This site on thioredoxin poses a mixed chemical problem: an exposed tryptophan and other greasy groups lie among aspartates, an arginine and open loop backbone. A binder must cover the nonpolar surface without stranding the polar groups. The binder here is a nanobody with three binding loops, CDR1 to CDR3. All structures and binding effects come from a prediction model, not from measurement.

Target sequence: MSQNELKFTNETINSATNVLVAVKATWCGPCQTLTPILEELQSEGHPIYLLDADEHGDFVGMNAIRSVPTMIVFRNGQEVTRTSGLKTKEEIVQLLNKE

Starting nanobody: EVKLVESGGGLVQPGGSLRLSCAASGSTFRGFFMGWYRQTPGKQRDLVADIYIGGYTNYGDSVKGRFTISRDNTKNTVYLQMNSLKPEDTAVYYCYGSGEGDVEYWGQGTQVTVSS

The predicted pose of the binder on its target:
């Protein structure tokens, strides 16, 4: 499990004023392209968590995630937006900042 | 192009068992949300069971404890094990899948008839 996945809990979502959770998988081609983009944004201080769908099946089912990659933005424990598929760095920042 | 093909339907006595299979072709099945629905004439399709990426499952209330959904990603196949069958389970059973871009796929259906 990656460091990002080891730190993720339900409290992570509930306590965050703004967080993006990206669900990905090792066998997912578009996810392989998206992951370095998300890691770059994460290193720049954006509140982003990357979860492997095969390791977080309960999260996937409880949030009705039907495909990968899927990104969900939560604010104060509430889902405010989601998107599926490959996105650019700029599009991901816009998701985090969307009002 | 994804195609879903059901098999394993047939006639069975009350209390019997059947195993339905749904083989997917044309894409990586592993990344699909999959499920089974059933329909009797004149009624809407009802959820029987579904299975998410990562293995999370849901069941319709009338089949809980009797039916089990599972998947084998190496064979691109989803299964429905149906035990303790009742006449009320008689229906056409449809395989359902949703993949990249939330595109939905339906199989052609397989008839299950539970009758003495």
């Amino acid at each position: 499990m990656s460091q990002n996945e080891l730190k993720f809990t339900n409290e992570t979502i509930n306590s965050a004023t703004n967080v993006l959770v990206a669900v990905k998988a090792t066998w997912c081609g578009p996810c392989q392209t998206l992951t370095p983009i998300l890691e770059e944004l994460q290193s720049e201080g954006h509140p982003i968590y990357l979860l492997d769908a095969d390791e977080h099946g309960d999260f996937v089912g409880m949030n009705a995630i039907r495909s990968v990659p899927t990104m969900i933005v939560f604010r104060n424990g509430q889902e405010v937006t989601r998107t599926s598929g490959l996105k650019t760095k700029e599009e991901i920042v816009q998701l985090l900042n969307k009002e | 192009e994804v195609k879903l093909v059901e098999s394993g339907g047939g006639l069975v006595q009350p209390g019997g068992s059947l195993r339905l299979s749904c083989a997917a072709s044309g894409s990586t099945f592993r990344g699909f949300f999959m499920g089974w629905y059933r329909q009797t004439p004149g009624k809407q399709r009802d959820l029987v069971a579904d299975i998410y990426i990562g293995g999370y499952t849901n069941y319709g209330d009338s089949v809980k404890g009797r039916f089990t959904i599972s998947r084998d990603n190496t064979k691109n196949t989803v299964y429905l094990q149906m035990n303790s069958l009742k006449p009320e389970d008689t229906a056409v059973y449809y395989c359902y899948g949703s993949g990249e871009g939330d595109v939905e796929y339906w199989g052609q259906g397989t008839q299950v008839t539970v009758s003495s």

Numbering runs sequentially along each chain and follows no antibody scheme. Target residues are marked as such, and all others are the binder's. Each round mutates the current lead, initially the starting nanobody.

Problem 1. F32 in CDR1 grazes target R66, and Y96 in CDR3 hydrogen-bonds to it. Would F32M/Y96M disrupt binding?

Solution. No, it enhances predicted binding and becomes the current lead. Neither methionine keeps a steady contact, but E104 gains a salt bridge with target R66. Removing the rings may let this charge pair form, though neither mutation can be credited alone.

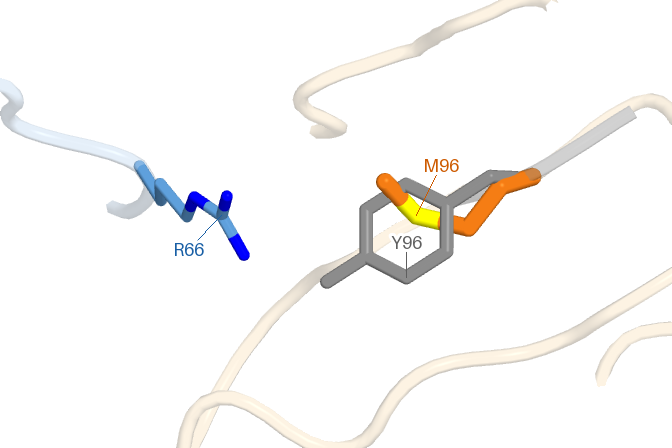
Y96M beside target R66, with the old side chain gray, the new one orange and the target blue. These views use one predicted model apiece and draw its polar contacts as dashes; the text counts only contacts that most of the models share.

Problem 2. R30 in CDR1 rests on target W27 and pairs with target D54. In CDR2, Y52 covers target V60, G61, A64 and I65, while G54 skims target A53, D54 and G57. Is R30N/Y52G/G54R likely to make the binder stickier?

Solution. No, it is likely much less sticky, and the model cannot place it reliably. Stripping the ring from a nonpolar patch is a plausible cause, although the other mutations may contribute.

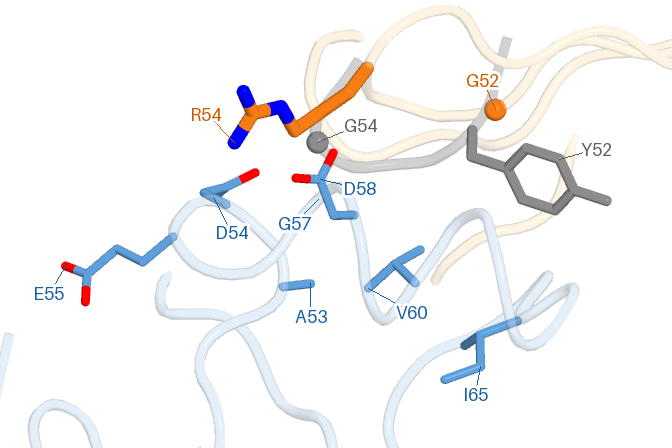
Y52G and G54R near target A53, D54, G57, V60 and I65.

Problem 3. In CDR1, G31 lightly touches target W27, R66 and S67, and F33 lies against target R66. Is it correct to expect G31T/F33V to outperform the current lead?

Solution. Incorrect; it is predicted to underperform badly, with no dependable binding geometry. An aromatic face suits arginine's flat, charged tip, and valine probably cannot replace it.

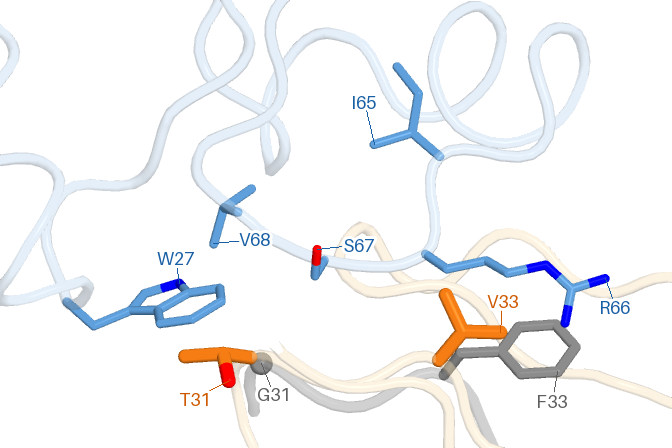
G31T and F33V near target W27, R66 and S67.

Problem 4. R30 contacts target W27 and D54, Y56 in CDR2 covers target G57, D58, G61 and M62, and S98 in CDR3 brushes target R66. True or false: R30K/Y56W/S98R weakens predicted binding.

Solution. True, it becomes far weaker. K30 disengages, W56 retains only target G61 and M62, and R98 presses against target R66, which loses its salt bridge with E104. Repulsion between the arginines probably compounds the lost packing.

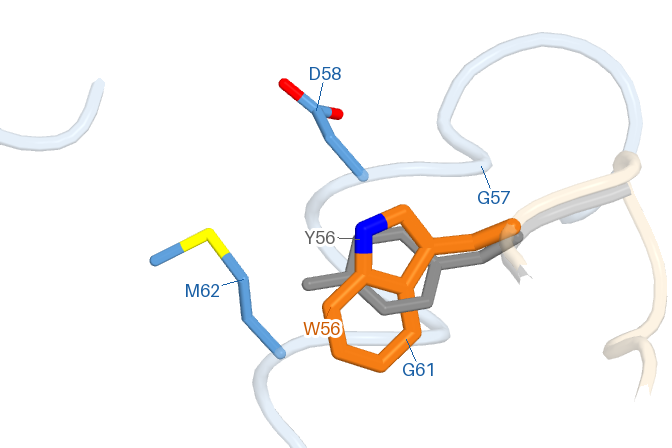
Y56W beside target G57, D58, G61 and M62.

Problem 5. T28 in CDR1 has no lasting contact, and G31 skims target W27, R66 and S67. Would T28I/G31V disrupt binding?

Solution. No, predicted binding looks undisturbed, and the lead stays. Neither new side chain engages. M32 gains target W27, A53 and V60, perhaps offsetting the loss of R30's salt bridge and of I53's contacts with target W27 and S67.

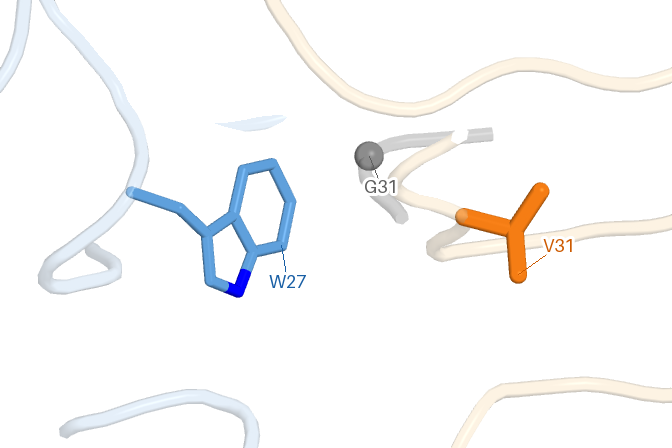
G31V near target W27.

Problem 6. G31 touches the target only lightly, Y52 covers target V60, G61, A64 and I65, and T57 in CDR2 stays clear. Is G31F/Y52F/T57A likely to make the binder stickier?

Solution. No, binding is likely about unchanged. F52 keeps the same partners, suggesting that the hydroxyl is dispensable, while F31 and A57 hold no contact. F29 and M32 take over target W27 from I53.

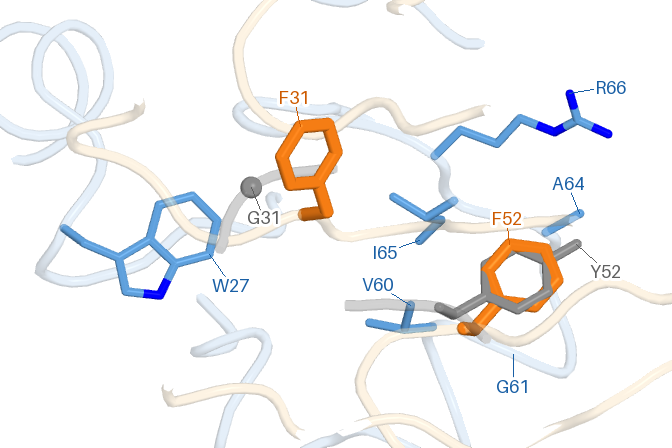
Y52F and G31F with target W27, V60, G61, A64 and I65.

Problem 7. F33 leans on target R66, which S98 just reaches. Is it correct to expect F33Y/S98T to outperform the current lead?

Solution. Correct; it does so in the prediction and becomes the lead. Y33 keeps the ring contact, while T98 both nestles against target R66 and hydrogen-bonds to its backbone, a double role suited to threonine's methyl and hydroxyl. M32 gains target W27, I53 target A53, and E100 target P30. Together these seem to outweigh the loss of R30's salt bridge.

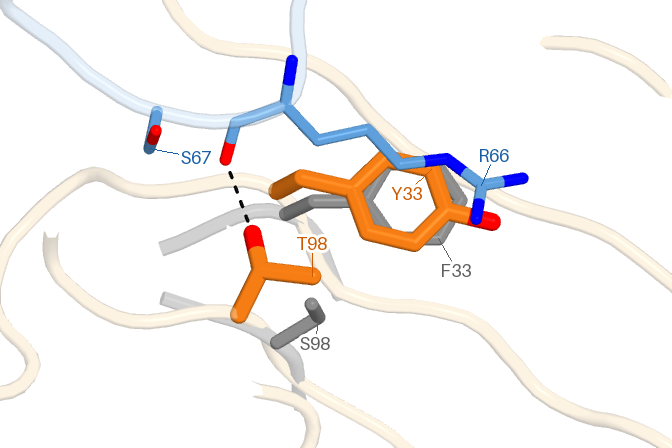
S98T and F33Y beside target R66 and S67.

Problem 8. G31 grazes target W27, and G54 sits close to target A53, D54 and G57. True or false: G31R/G54E weakens predicted binding.

Solution. True, and by a wide margin. R31 finds no partner, while E54 meets target G57 and brings its negative charge near target D54. Repulsion may displace CDR2, since I53 loses target W27 and V68, and Y56 loses target D58.

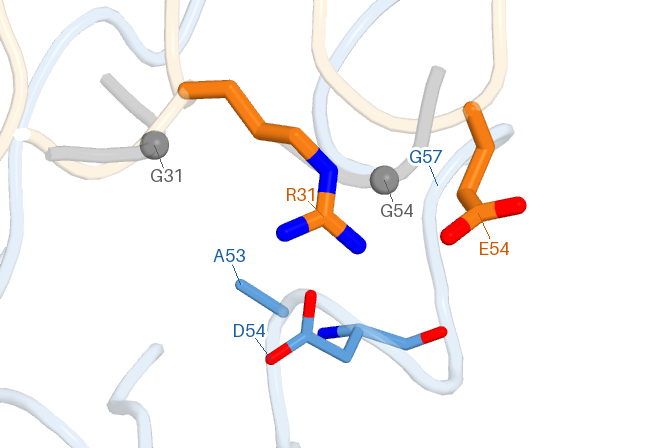
G54E and G31R near target A53, D54 and G57.

Problem 9. In CDR2, Y52 covers target V60, G61, A64 and I65; I53 meets target W27, A53 and V68; and Y56 lies along target D58, G61 and M62. Would Y52Q/I53V/Y56W disrupt binding?

Solution. Yes, predicted binding is severely disrupted. Q52 only brushes target I65, V53 shifts to target W27, R66 and S67, and W56 rests only on target G57. T98 loses its backbone hydrogen bond. The reshaped loop apparently covers the nonpolar surface poorly.

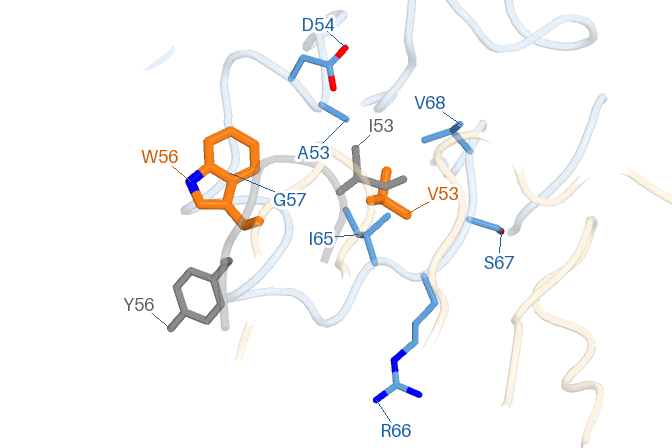
I53V and Y56W near target A53, G57, R66 and S67.

Problem 10. I53 sits among target W27, A53 and V68, and Y56 spans target D58, G61 and M62. Is I53V/Y56K likely to make the binder stickier?

Solution. No, it is likely far less sticky, even with Y52 retained. V53 reaches target W27 and S67, K56 merely skims the helix, and T98's hydrogen bond disappears again. Lysine might seem a match for target D58, but no salt bridge forms, and it lacks a ring's broad face.

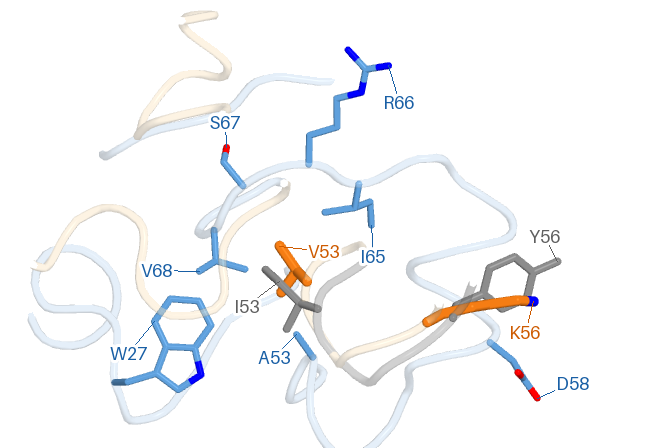
I53V and Y56K near target W27, A53, D58 and S67.

Problem 11. Y52 covers the patch around target V60 and I65, and E104 in CDR3 pairs with target R66. Is it correct to expect Y52D/E104Q to outperform the current lead?

Solution. Incorrect; it is predicted to fall far short, and its placement is uncertain. Aspartate puts a charge against nonpolar surface while glutamine removes one from a salt bridge, and either could be costly.

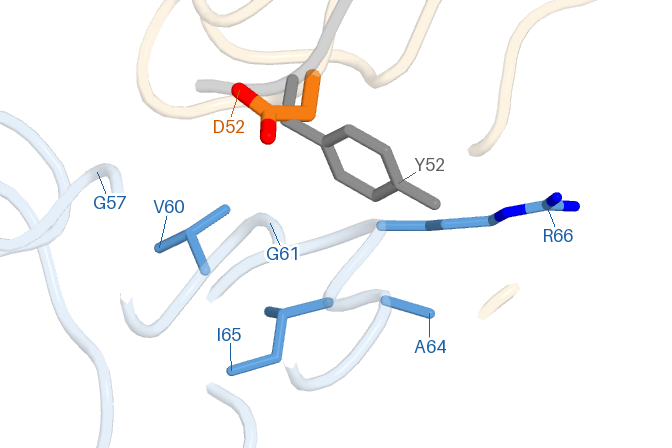
Y52D beside target V60, G61, A64 and I65.

Problem 12. G31 brushes target W27, Y52 covers target V60, G61, A64 and I65, and G101 in CDR3 skims target S67, S84 and G85. True or false: G31M/Y52F/G101R weakens predicted binding.

Solution. False, it becomes a stronger binder in the model and takes the lead. F52 keeps its patch, M31 has no stable partner, and R101 remains peripheral. M32 gains target V68, while D102 loses a hydrogen bond to target S84. These contacts do not clearly explain the gain.

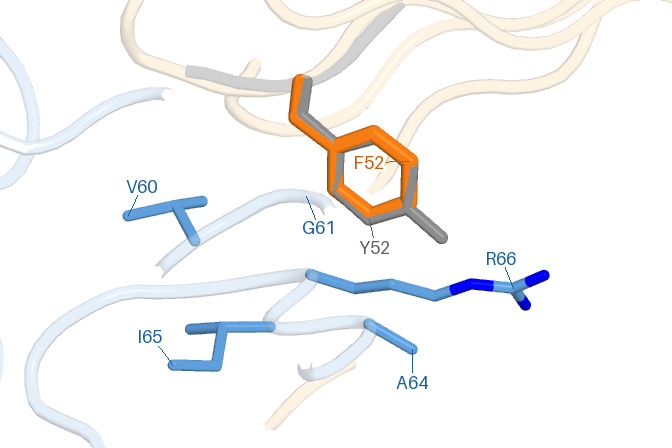
Y52F against target V60, G61, A64 and I65.

Problem 13. T98 lies against target R66 and bonds to its backbone, while E104 pairs with its charge. Would T98I/E104D disrupt binding?

Solution. No, predicted binding holds about level, and the lead stays. I98 keeps only the packing, the shorter D104 disengages, and D102 loses hydrogen bonds to target S67. New contacts with target R66, a backbone hydrogen bond from Y33 and packing from F52, may compensate.

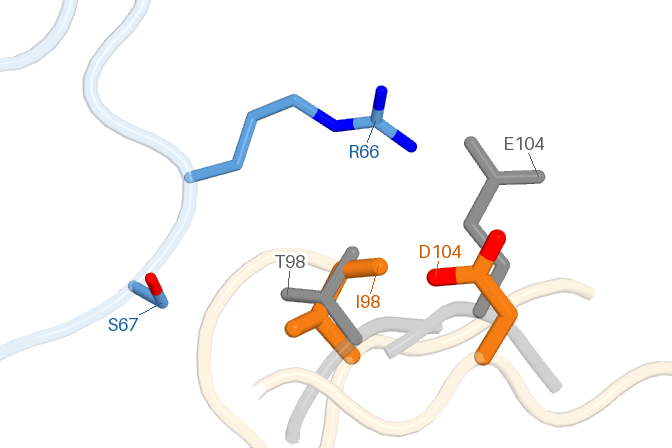
T98I and E104D near target R66 and S67.

Problem 14. Y33 rests on target R66, Y56 covers target G57, D58, G61 and M62, and D102 in CDR3 hydrogen-bonds to target S67. Is Y33S/Y56H/D102Y likely to make the binder stickier?

Solution. No, it is likely much less sticky, and no convincing complex emerges. Two rings shrink or vanish and a compact hydrogen-bonding group turns bulky, so the blame cannot be apportioned.

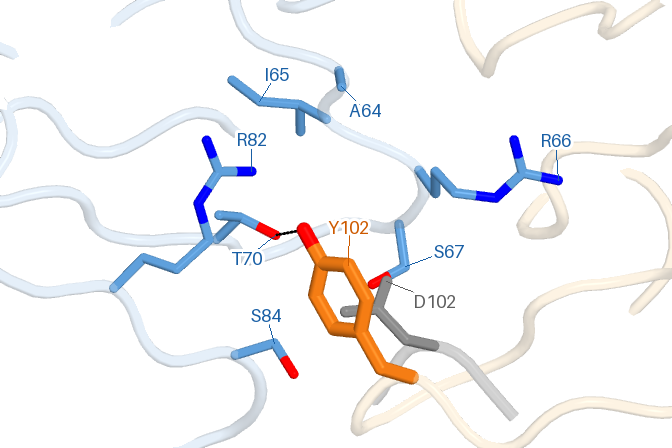
D102Y near target R66, S67 and S84.

Problem 15. I53 meets target W27, A53 and V68, and R101 grazes target S67, S84 and G85. Is it correct to expect I53Y/R101V to outperform the current lead?

Solution. Incorrect; it underperforms heavily in the prediction. Y53 hydrogen-bonds to target W27 and D54, and V101 settles on target S84. However, F52 loses target V60, E100 loses target P30, and D102 loses a bond to target S67. The larger ring may lever the binder out of position.

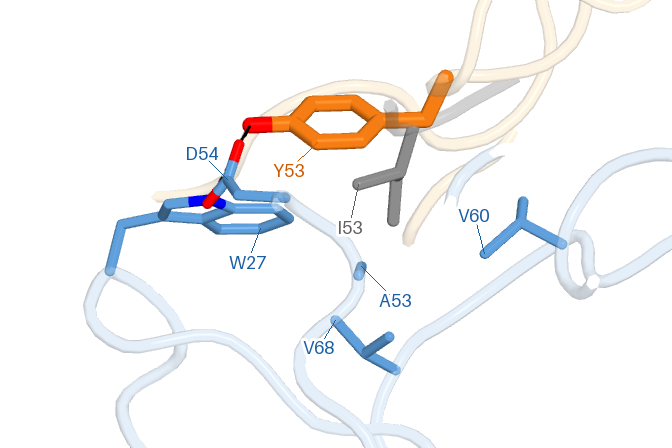
I53Y among target W27, A53, D54, V60 and V68.

Problem 16. T98 grips target R66 through packing and a hydrogen bond, while R101 lies loosely by target S67, S84 and G85. True or false: T98S/R101N weakens predicted binding.

Solution. True, it becomes much weaker. S98 keeps the bond but not the packing. N101 meets target P30 and bonds backbone to backbone with target V68. R30 regains its salt bridge, but I53 loses target W27, A53 and V68, probably a poor trade.

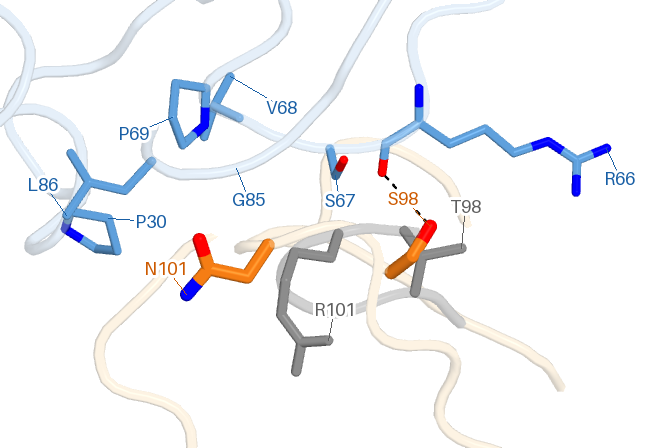
R101N and T98S near target P30, R66 and V68.

Problem 17. F52 covers target V60, G61, A64 and I65, and G99 in CDR3 just touches target S67. Would F52M/G99A disrupt binding?

Solution. Yes, predicted binding drops sharply. M52 keeps the patch and adds target R66, and A99 forms a backbone hydrogen bond with target V68. Yet I53 again loses its partners, suggesting a less favorable seating of the loops.

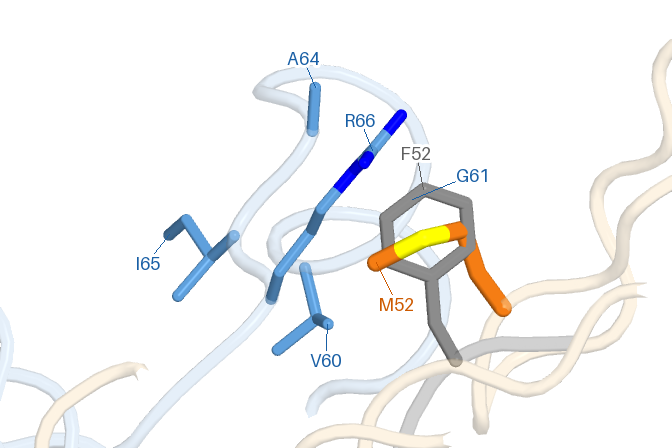
F52M beside target V60, G61, A64, I65 and R66.

Problem 18. R30 lies on target W27, and G99 brushes target S67. Is R30G/G99D likely to make the binder stickier?

Solution. No, it is likely less sticky. G30 gives up the tryptophan, and D99 only skims target R66 and S67. E100 loses target P30 and D102 loses bonds to target S67, perhaps because CDR3 needs glycine's flexibility.

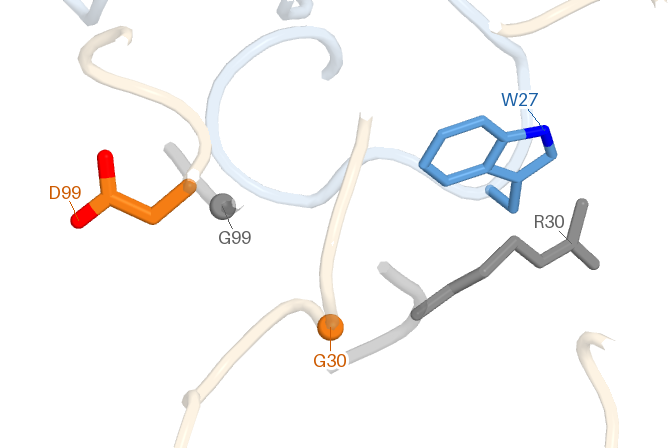
G99D and R30G with target W27.

Problem 19. G99 grazes target S67, and E100 in CDR3 rests on target P30. Is it correct to expect G99Y/E100D to outperform the current lead?

Solution. Incorrect; it is predicted to underperform. Y99 bonds backbone to backbone with target V68, while the shorter D100 leaves target P30. As in rounds 16 and 17, that backbone bond and R30's restored salt bridge accompany the loss of I53's packing, which probably matters more.

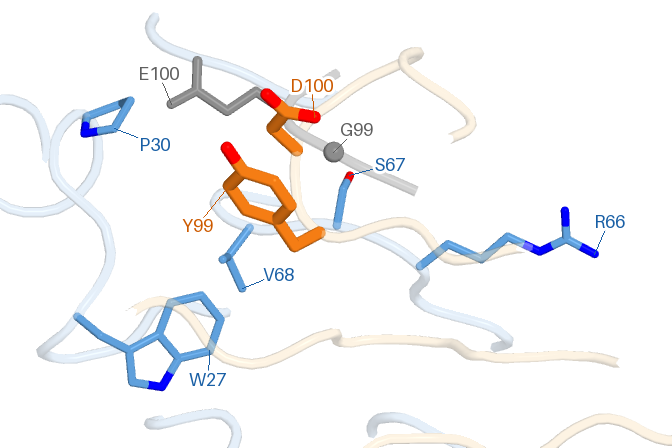
G99Y and E100D near target P30, S67 and V68.

The best design is the lead from round 12, carrying G31M/F32M/F33Y/Y52F/Y96M/S98T/G101R. It is predicted to bind far better than the start, with a confidently modelled interface.

Final nanobody: EVKLVESGGGLVQPGGSLRLSCAASGSTFRMMYMGWYRQTPGKQRDLVADIFIGGYTNYGDSVKGRFTISRDNTKNTVYLQMNSLKPEDTAVYYCMGTGERDVEYWGQGTQVTVSS

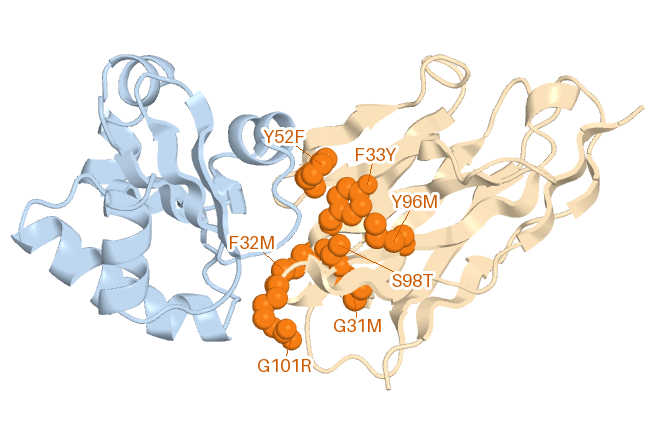
The final complex, with the target pale blue, the binder pale orange and side chains that differ from the start as orange spheres.

For this target, the predictions favor nonpolar cover edged with polar contacts, although mutations always came in groups and each preference is an inference. CDR2 wants phenylalanine or tyrosine at 52 over target V60, G61, A64 and I65, isoleucine at 53 among target W27, A53 and V68, and tyrosine at 56 along the helix. R30 and M32 complete the cover of target W27. Target R66 is best met by a ring at 33, threonine at 98 and glutamate at 104, though other contacts can apparently replace the last two residues' polar bonds. E100 rests on target P30, and D102 hydrogen-bonds to target S67. Position 31 tolerates several hydrophobic side chains, and R101 is worth keeping although its role is unclear.

The predictions discourage removing the rings at 33 and 52, resizing 53 or 56, replacing glycine at 54 or 99, and placing like charges beside target D54 or R66. They also argue against gaining a hydrogen bond or salt bridge at the expense of the nonpolar fit.